Researcher: An isoleucine on one of the target's strands sits in the middle of this site, with acidic residues on either side. The target is a teneurin TTR-like domain-containing protein from Strongyloidea, possibly just one domain, and the binder is a nanobody.

Target: MVSVIRGRVVWNGGASSESTSTVALPGVRVSDAANPLYGFTLTRLDGEFDLLVNGGRTVNLQFLRSPFQRIKRSVYVPPNEIVIVDPIRMARDELVLN

Starting nanobody: QVQLVESGGGLVQPGGSLRLSCAASGFTLSSYITGWFRQDPGKEREFVAALFRDGDDAAYADSVKGRFTISRDNAKNTLYLQMNNPKPEDTAVYYCARTSGEGLSKRARGYDYWGQGTQVTVSS

The predicted pose of the binder on its target:
Amino acid sequence: MVSVIRGRVVWNGGASSESTSTVALPGVRVSDAANPLYGFTLTRLDGEFDLLVNGGRTVNLQFLRSPFQRIKRSVYVPPNEIVIVDPIRMARDELVLN
Amino acid sequence: QVQLVESGGGLVQPGGSLRLSCAASGFTLSSYITGWFRQDPGKEREFVAALFRDGDDAAYADSVKGRFTISRDNAKNTLYLQMNNPKPEDTAVYYCARTSGEGLSKRARGYDYWGQGTQVTVSS
Repeated sequence: MVSVIRGRVVWNGGASSESTSTVALPGVRVSDAANPLYGFTLTRLDGEFDLLVNGGRTVNLQFLRSPFQRIKRSVYVPPNEIVIVDPIRMARDELVLN
Repeated sequence: QVQLVESGGGLVQPGGSLRLSCAASGFTLSSYITGWFRQDPGKEREFVAALFRDGDDAAYADSVKGRFTISRDNAKNTLYLQMNNPKPEDTAVYYCARTSGEGLSKRARGYDYWGQGTQVTVSS
């Protein structure tokens, strides 16, 4: 029951609070919380990722890259499917970024 | 009661344009991933496009990228498919659909509610 979770990770690029800029965020560790050491991938230069998972269950994803705030998402993944999640928007405090 | 009603189909010439509408009732479009599929007689439904919940990000089948645009009007609770530069190969019944889950699927079985469809015919 191998499935793929596909998506893209972005951030505002350090823009002001009025900006709607969307910038790809590479190097984000994307993992299944149930197997964080062995079931992970890193986002590519365009922010995209593909994570192989066992389907037929809800997968609890983690998105990690310092100094960004950790993101968690639950996604039901059917068996033998590619599921594309909404873009993941990572954030850091404006005081830290500016 | 969840309902999806397509409209706007018809005959279009190659290189023209046509806009399909899908009026949703019984749920808020922006809370779900929704999209368009199409079907030729005797074939499985084929993914065309789907719109993520933010209303700005979308996925498209390779065969329609650059020609078709999915969008939605939250005030009217209506999903659209703008079909520019249609080709005879785009002739099909077009269906509006809502996902059953948290993620976008390009497979018809990832969707739990469907409209009745609207015919689009691109003349040769």

Numbering is sequential along each chain, with no antibody scheme. How do the two meet?

Modeller: Every structure and outcome here is computed, and none is measured. That isoleucine is the target's Ile84. The nanobody's CDR2 covers the stretch from there to Arg89, while CDR3 meets Ile84 and Glu81. Mutations are always in the nanobody, and each candidate is compared with the running best, initially the starting design.

Researcher: What does S100D do? Ser100, in CDR3, has no consistent contact with the target.

Modeller: It is predicted to be strongly deleterious. The nanobody has no reliable placement, and the contacts don't explain why.

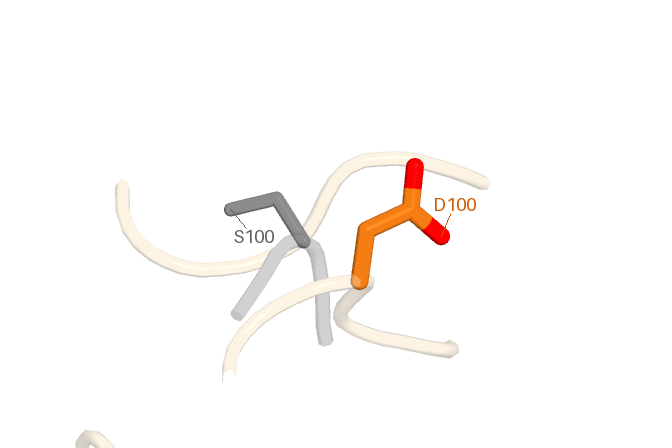
S100D overlaid on the earlier pose, with the old side chain gray and the new one orange; target residues, blue in these close-ups, are too distant to appear. These views use one predicted model apiece and draw its polar contacts as dashes; the text follows the consensus of the predictions, so the two can differ.

Researcher: And D54R with G103A? Asp54 in CDR2 forms a salt bridge with the target's Arg89, and Gly103 in CDR3 grazes its Val83 and Ile84.

Modeller: The modelled interface deteriorates sharply, leaving the binding position uncertain. An arginine facing Arg89 could turn attraction into repulsion, though the added methyl at 103 may also matter.

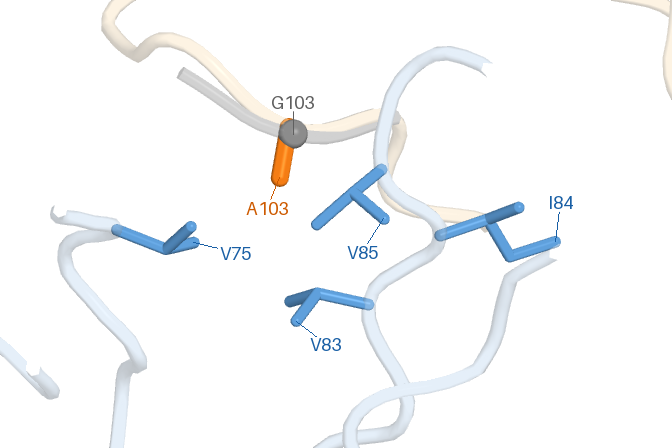
G103A with target residues Val75, Val83, Ile84 and Val85.

Researcher: What about L104M and K106M in CDR3? Leu104 rests against the target's Ile84 and hydrogen-bonds to it backbone to backbone, while Lys106 only brushes it.

Modeller: The pair is predicted to be highly deleterious, and no clear pose emerges. Flexible methionines may fit Ile84 poorly, but their effects can't be separated.

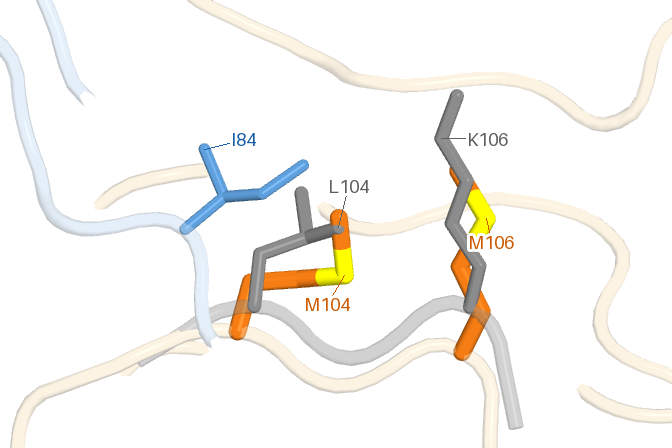
L104M and K106M with the target's Ile84.

Researcher: Take D57W, E102Y and L104F. Asp57 in CDR2 contacts the target's Pro87 and pairs with its Arg89. Glu102 in CDR3 skims the target's Ser74, Val75 and Asp86, and Leu104 holds Ile84.

Modeller: Together they are predicted to be neutral, so the starting design stays. Trp57 loses the salt bridge but spreads over the target's Arg8, Val10, Thr22 and Pro87. Tyr102 reaches its Arg73 and makes a backbone bond with Asp86, and Phe104 keeps the leucine's contacts. The added contacts may offset the lost charge pair.

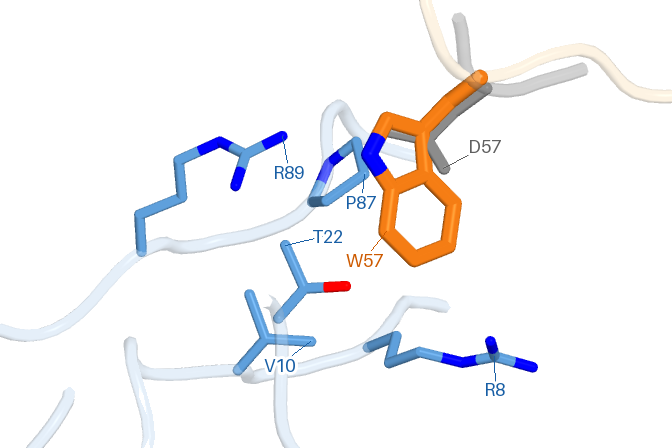
D57W with target residues Arg8, Val10, Thr22, Pro87 and Arg89.

Researcher: How does F52M fare? Phe52 in CDR2 lies across the target's Ile84, Val85, Asp86 and Pro87.

Modeller: The modelled interface deteriorates badly, with no dependable pose. A broad, rigid ring probably covers that stretch in a way a slender methionine cannot.

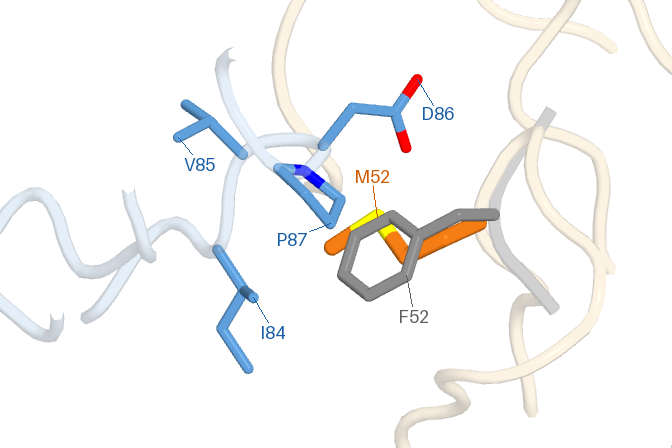
F52M with the target's Ile84 through Pro87.

Researcher: Consider T99S, K106L and Y111I in CDR3. Thr99 and Tyr111 make no lasting target contact, and Lys106 has its light touch on Ile84.

Modeller: This candidate is predicted to be beneficial and becomes the running best, carrying all three forward. Leu106 nestles against the target's Ile82 and Ile84 and forms a backbone hydrogen bond with Ile82. The nanobody's Ile33, Phe47 and Asp57 also gain contacts. A hydrophobic side chain plausibly suits those isoleucines, but Ser99 and Ile111, though still out of contact, could contribute by shaping the loop.

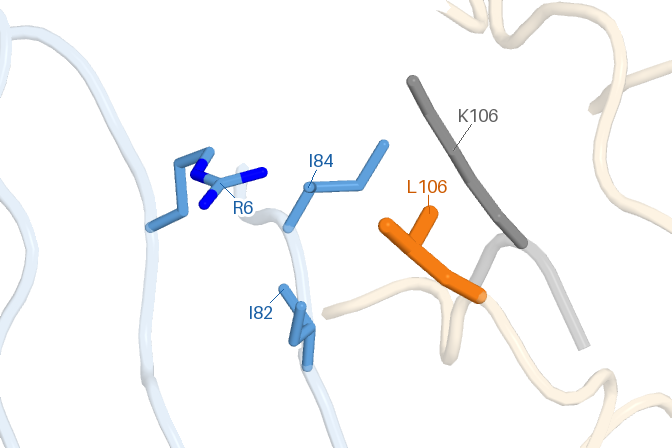
K106L with target residues Arg6, Ile82 and Ile84.

Researcher: What of L104F, L106P and R107Y? The leucines hold the target's Ile82 and Ile84. Arg107, also in CDR3, lies against its Glu81 and hydrogen-bonds to that residue and to the Asn80 backbone.

Modeller: The prediction is strongly deleterious, without a settled placement. Proline has no backbone NH and could disrupt pairing with the target strand, though the aromatics may share the blame.

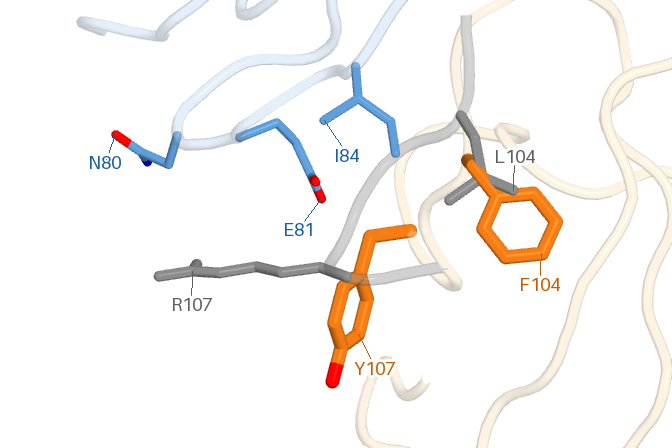
L104F and R107Y overlaid on the earlier pose, with the target's Asn80, Glu81 and Ile84.

Researcher: And S105D? Ser105 in CDR3 hydrogen-bonds to the target's Glu81.

Modeller: The modelled interface deteriorates greatly. Asp105 still touches Glu81, bringing negative charges together, so repulsion is the likely cause.

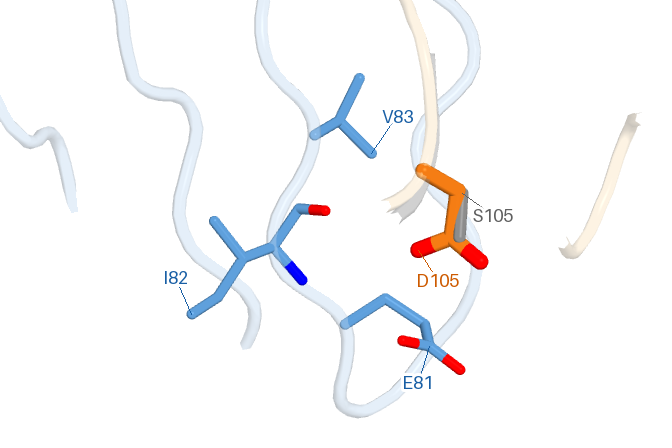
S105D with target residues Glu81, Ile82 and Val83.

Researcher: Suppose S105H comes with R107Y. Both original residues bond to the target's Glu81.

Modeller: That is predicted to be severely deleterious, and the pose becomes uncertain. The rings may crowd Glu81 while removing a nearby positive charge, but neither mutation is isolated.

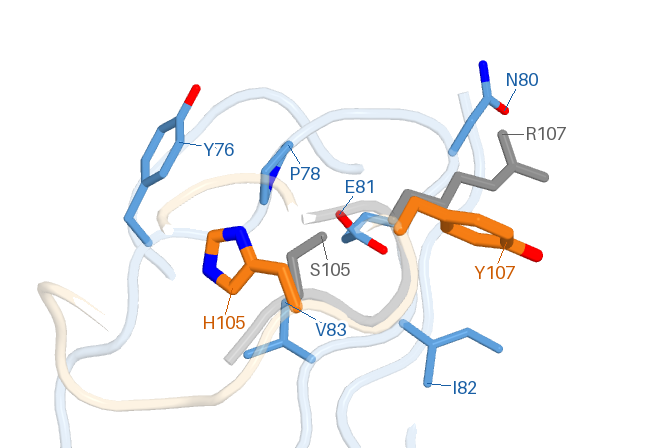
S105H and R107Y with the target's Tyr76, Pro78 and Asn80 through Val83.

Researcher: What happens with A50L? Ala50 in CDR2 just reaches the target's Ile84.

Modeller: A large deterioration of the modelled interface follows, with no trustworthy placement. There may be room for little more than a methyl group here.

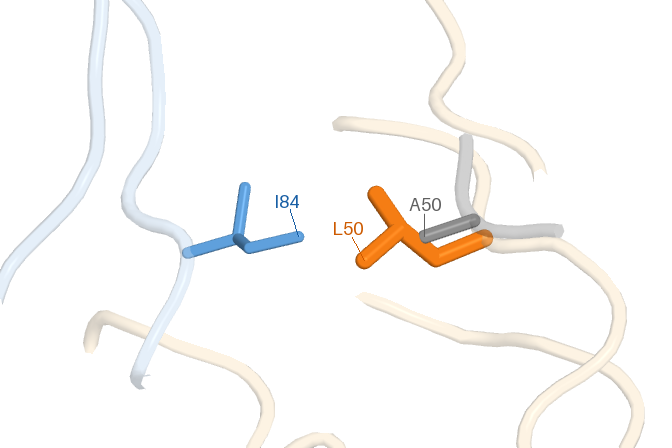
A50L with the target's Ile84.

Researcher: How about L106I? Leu106 contacts the target's Ile82 and Ile84, with a backbone bond to Ile82.

Modeller: The modelled interface improves greatly, making this the running best. Ile106 keeps the same contacts. The nanobody's Ile33 gains the target's Val85, and Arg107 gains contacts with Asn80 and Ile82, while the Asp57 bridge to the target's Arg8 and the Ser105 bond to Glu81 disappear. Isoleucine branches near the backbone and favors an extended shape, which may suit pairing with this strand.

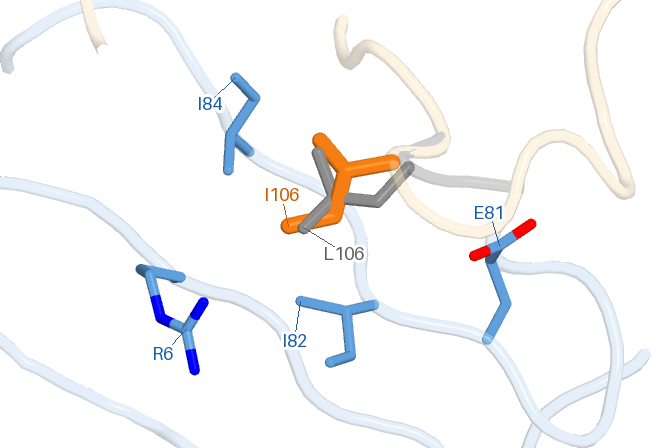
L106I with target residues Arg6, Glu81, Ile82 and Ile84.

Researcher: And E102D? Glu102 lightly touches the target's Ser74, Val75, Val85 and Asp86.

Modeller: It is predicted to be strongly deleterious. Asp102 still grazes most of those residues, but the nanobody's Leu104 loses its side-chain contact with Ile84 and Ile33 loses Val85, despite gains elsewhere. The shorter acid may shift the loop, although its own contacts explain little.

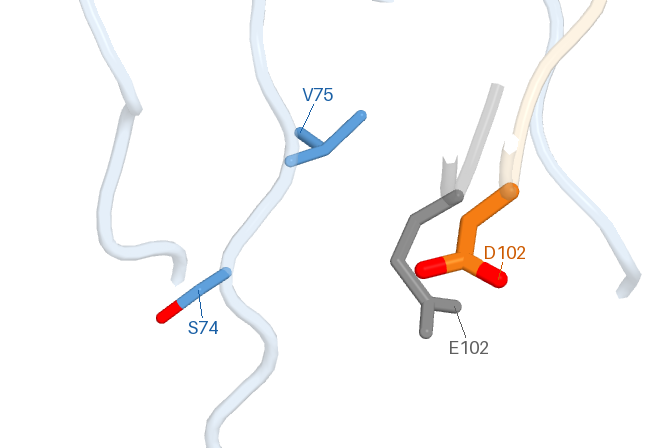
E102D with target residues Ser74 and Val75.

Researcher: Take D54G, D57N and E102H. Both aspartates pair with the target's Arg89, Asp57 also meets Pro87, and Glu102 has only glancing contacts.

Modeller: The modelled interface deteriorates steeply, and no convincing pose remains. Removing Arg89's acidic partners is a plausible cause, though His102 may contribute.

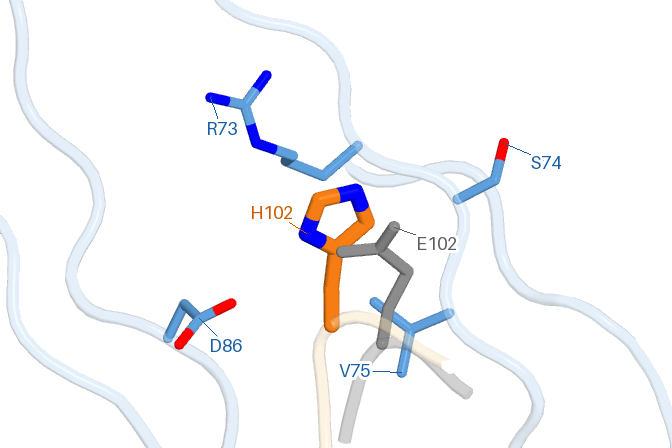
E102H with target residues Arg73, Ser74, Val75 and Asp86.

Researcher: What about E102Y and L104F, with Asp57 retained? Glu102 skims the target, and Leu104 holds its Ile84.

Modeller: Here they are predicted to be highly deleterious. Tyr102 again reaches the target's Arg73 and Asp86, and Phe104 keeps Ile84, but the nanobody's Ile33 loses Val85 and Arg107 loses its bond to Asn80. The earlier neutral result included Trp57 and a different CDR3, so tolerance for these rings seems to depend on context.

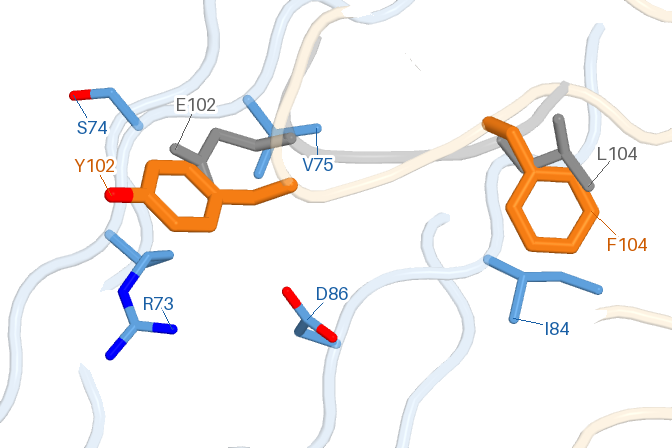
E102Y and L104F with the target's Arg73, Ser74, Val75, Ile84 and Asp86.

Researcher: How do S100D and E102G fare together? Ser100 has no regular target contact, and Glu102 brushes the surface around the target's Val75.

Modeller: They are predicted to be beneficial, and both enter the running best. Asp100 stays out of contact and Gly102 only grazes Val75, but the nanobody's Gly101 gains a backbone hydrogen bond with the target's Tyr76. Its Arg109 loses one to Asn80. Glycine may let the loop bend toward Tyr76. Still, neither mutation can take the credit alone, and S100D was deleterious in the starting design.

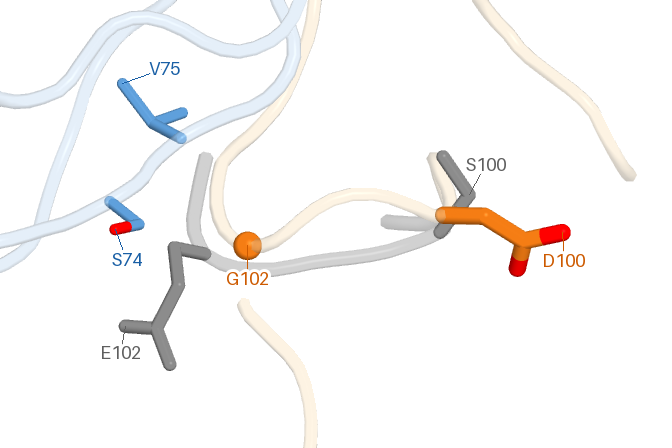
E102G and S100D with target residues Ser74 and Val75.

Researcher: And R107D? Arg107 lies against the target's Glu81 and Ile82, its backbone bonded to Glu81.

Modeller: The modelled interface deteriorates markedly. Asp107 puts a negative charge beside Glu81. The nanobody's Arg109 and Gly110 lose their backbone bonds to that glutamate, and Gly101 loses Tyr76. Repulsion probably unsettles the loop.

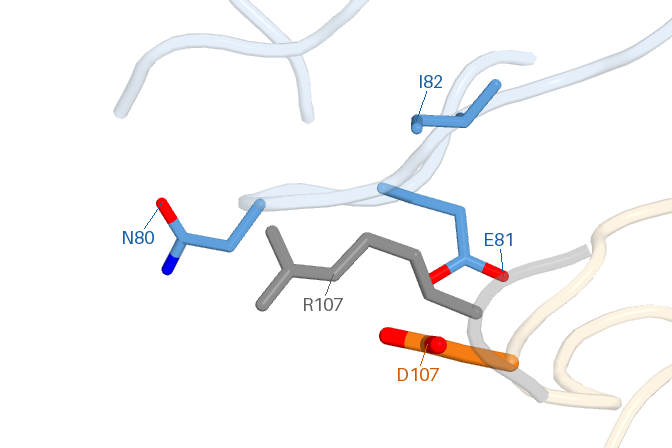
R107D with target residues Asn80, Glu81 and Ile82.

Researcher: Consider D57L, G101T and R107H. On the target, Asp57 meets Pro87 and Arg89, Gly101 bonds to Tyr76, and Arg107 contacts Glu81 and Ile82.

Modeller: This combination is predicted to be strongly deleterious. Leu57 touches the target's Thr22 and Pro87 without a salt bridge, and Thr101 trades the Tyr76 bond for contact with Pro78. His107 bonds to Glu81, but Arg109 and Gly110 lose their backbone bonds to it, and Leu104 loses side-chain contact with Ile84. These scattered losses probably add up.

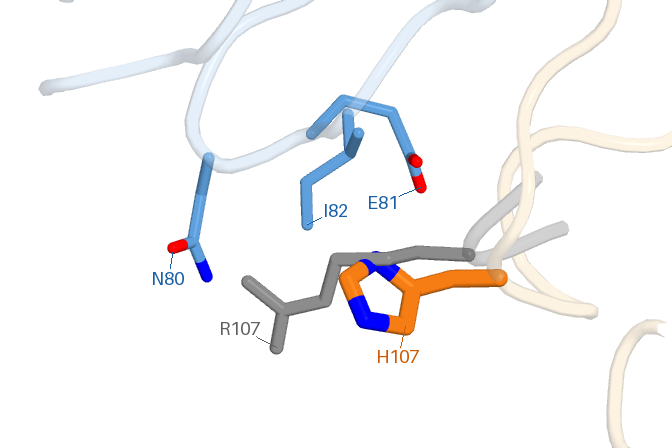
R107H with target residues Asn80, Glu81 and Ile82.

Researcher: What about D57L with R107Y? Asp57 touches the target's Pro87 and pairs with Arg89, and Arg107 sits against Glu81 and Ile82.

Modeller: The modelled interface deteriorates heavily. Tyr107 preserves the arginine's contacts and Leu57 keeps Pro87, but the salt bridge goes, as does the bond from the nanobody's Gly110 to Glu81. Losing complementary charge at either end of the site could explain it.

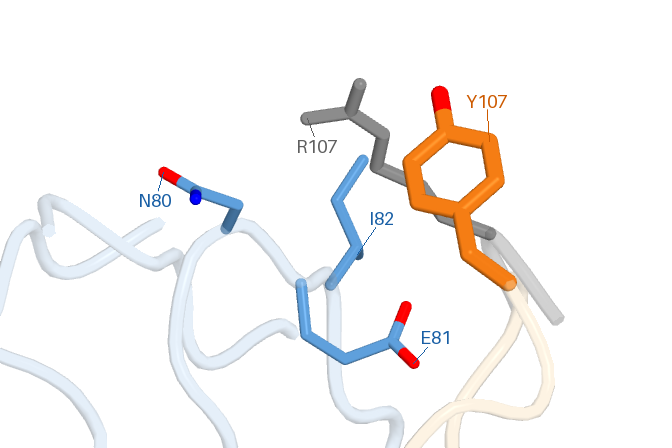
R107Y with target residues Asn80, Glu81 and Ile82.

Researcher: Which design is best overall?

Modeller: The one carrying T99S, S100D, E102G, K106I and Y111I relative to the start. Its modelled interface is greatly improved and confidently placed.

Final nanobody: QVQLVESGGGLVQPGGSLRLSCAASGFTLSSYITGWFRQDPGKEREFVAALFRDGDDAAYADSVKGRFTISRDNAKNTLYLQMNNPKPEDTAVYYCARSDGGGLSIRARGIDYWGQGTQVTVSS

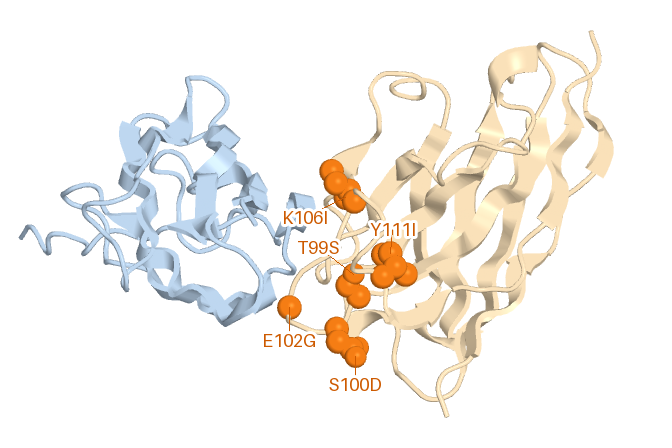
The final complex, with the target pale blue, the nanobody pale orange and side chains that differ from the start as orange spheres.

Researcher: What does this target want from a binder?

Modeller: The predictions favor a CDR3 that pairs with the target's strand at Ile82 and Ile84, using hydrophobic Leu104 and especially Ile106. In CDR2 they favor aromatic Phe52 across the target's Ile84 to Pro87, with a small Ala50 nearby, while Ile33 in CDR1 meets Val85 and Asp86.

Around that core, the favored designs match charges: Arg53 with the target's Asp86, and Asp54 and Asp57 with its Arg89. Near its Glu81, they keep small Ser105 and positive Arg107, with backbone bonds from Arg109 and Gly110. Glycines at 101 and 102 accompany the bond to the target's Tyr76.

The clearest things to avoid, according to the predictions, are acids at 105 or 107, leucine at 50, methionine at 52 and aspartate at 102. Removing Arg89's acidic partners also looks risky, though that evidence comes only from combined mutations.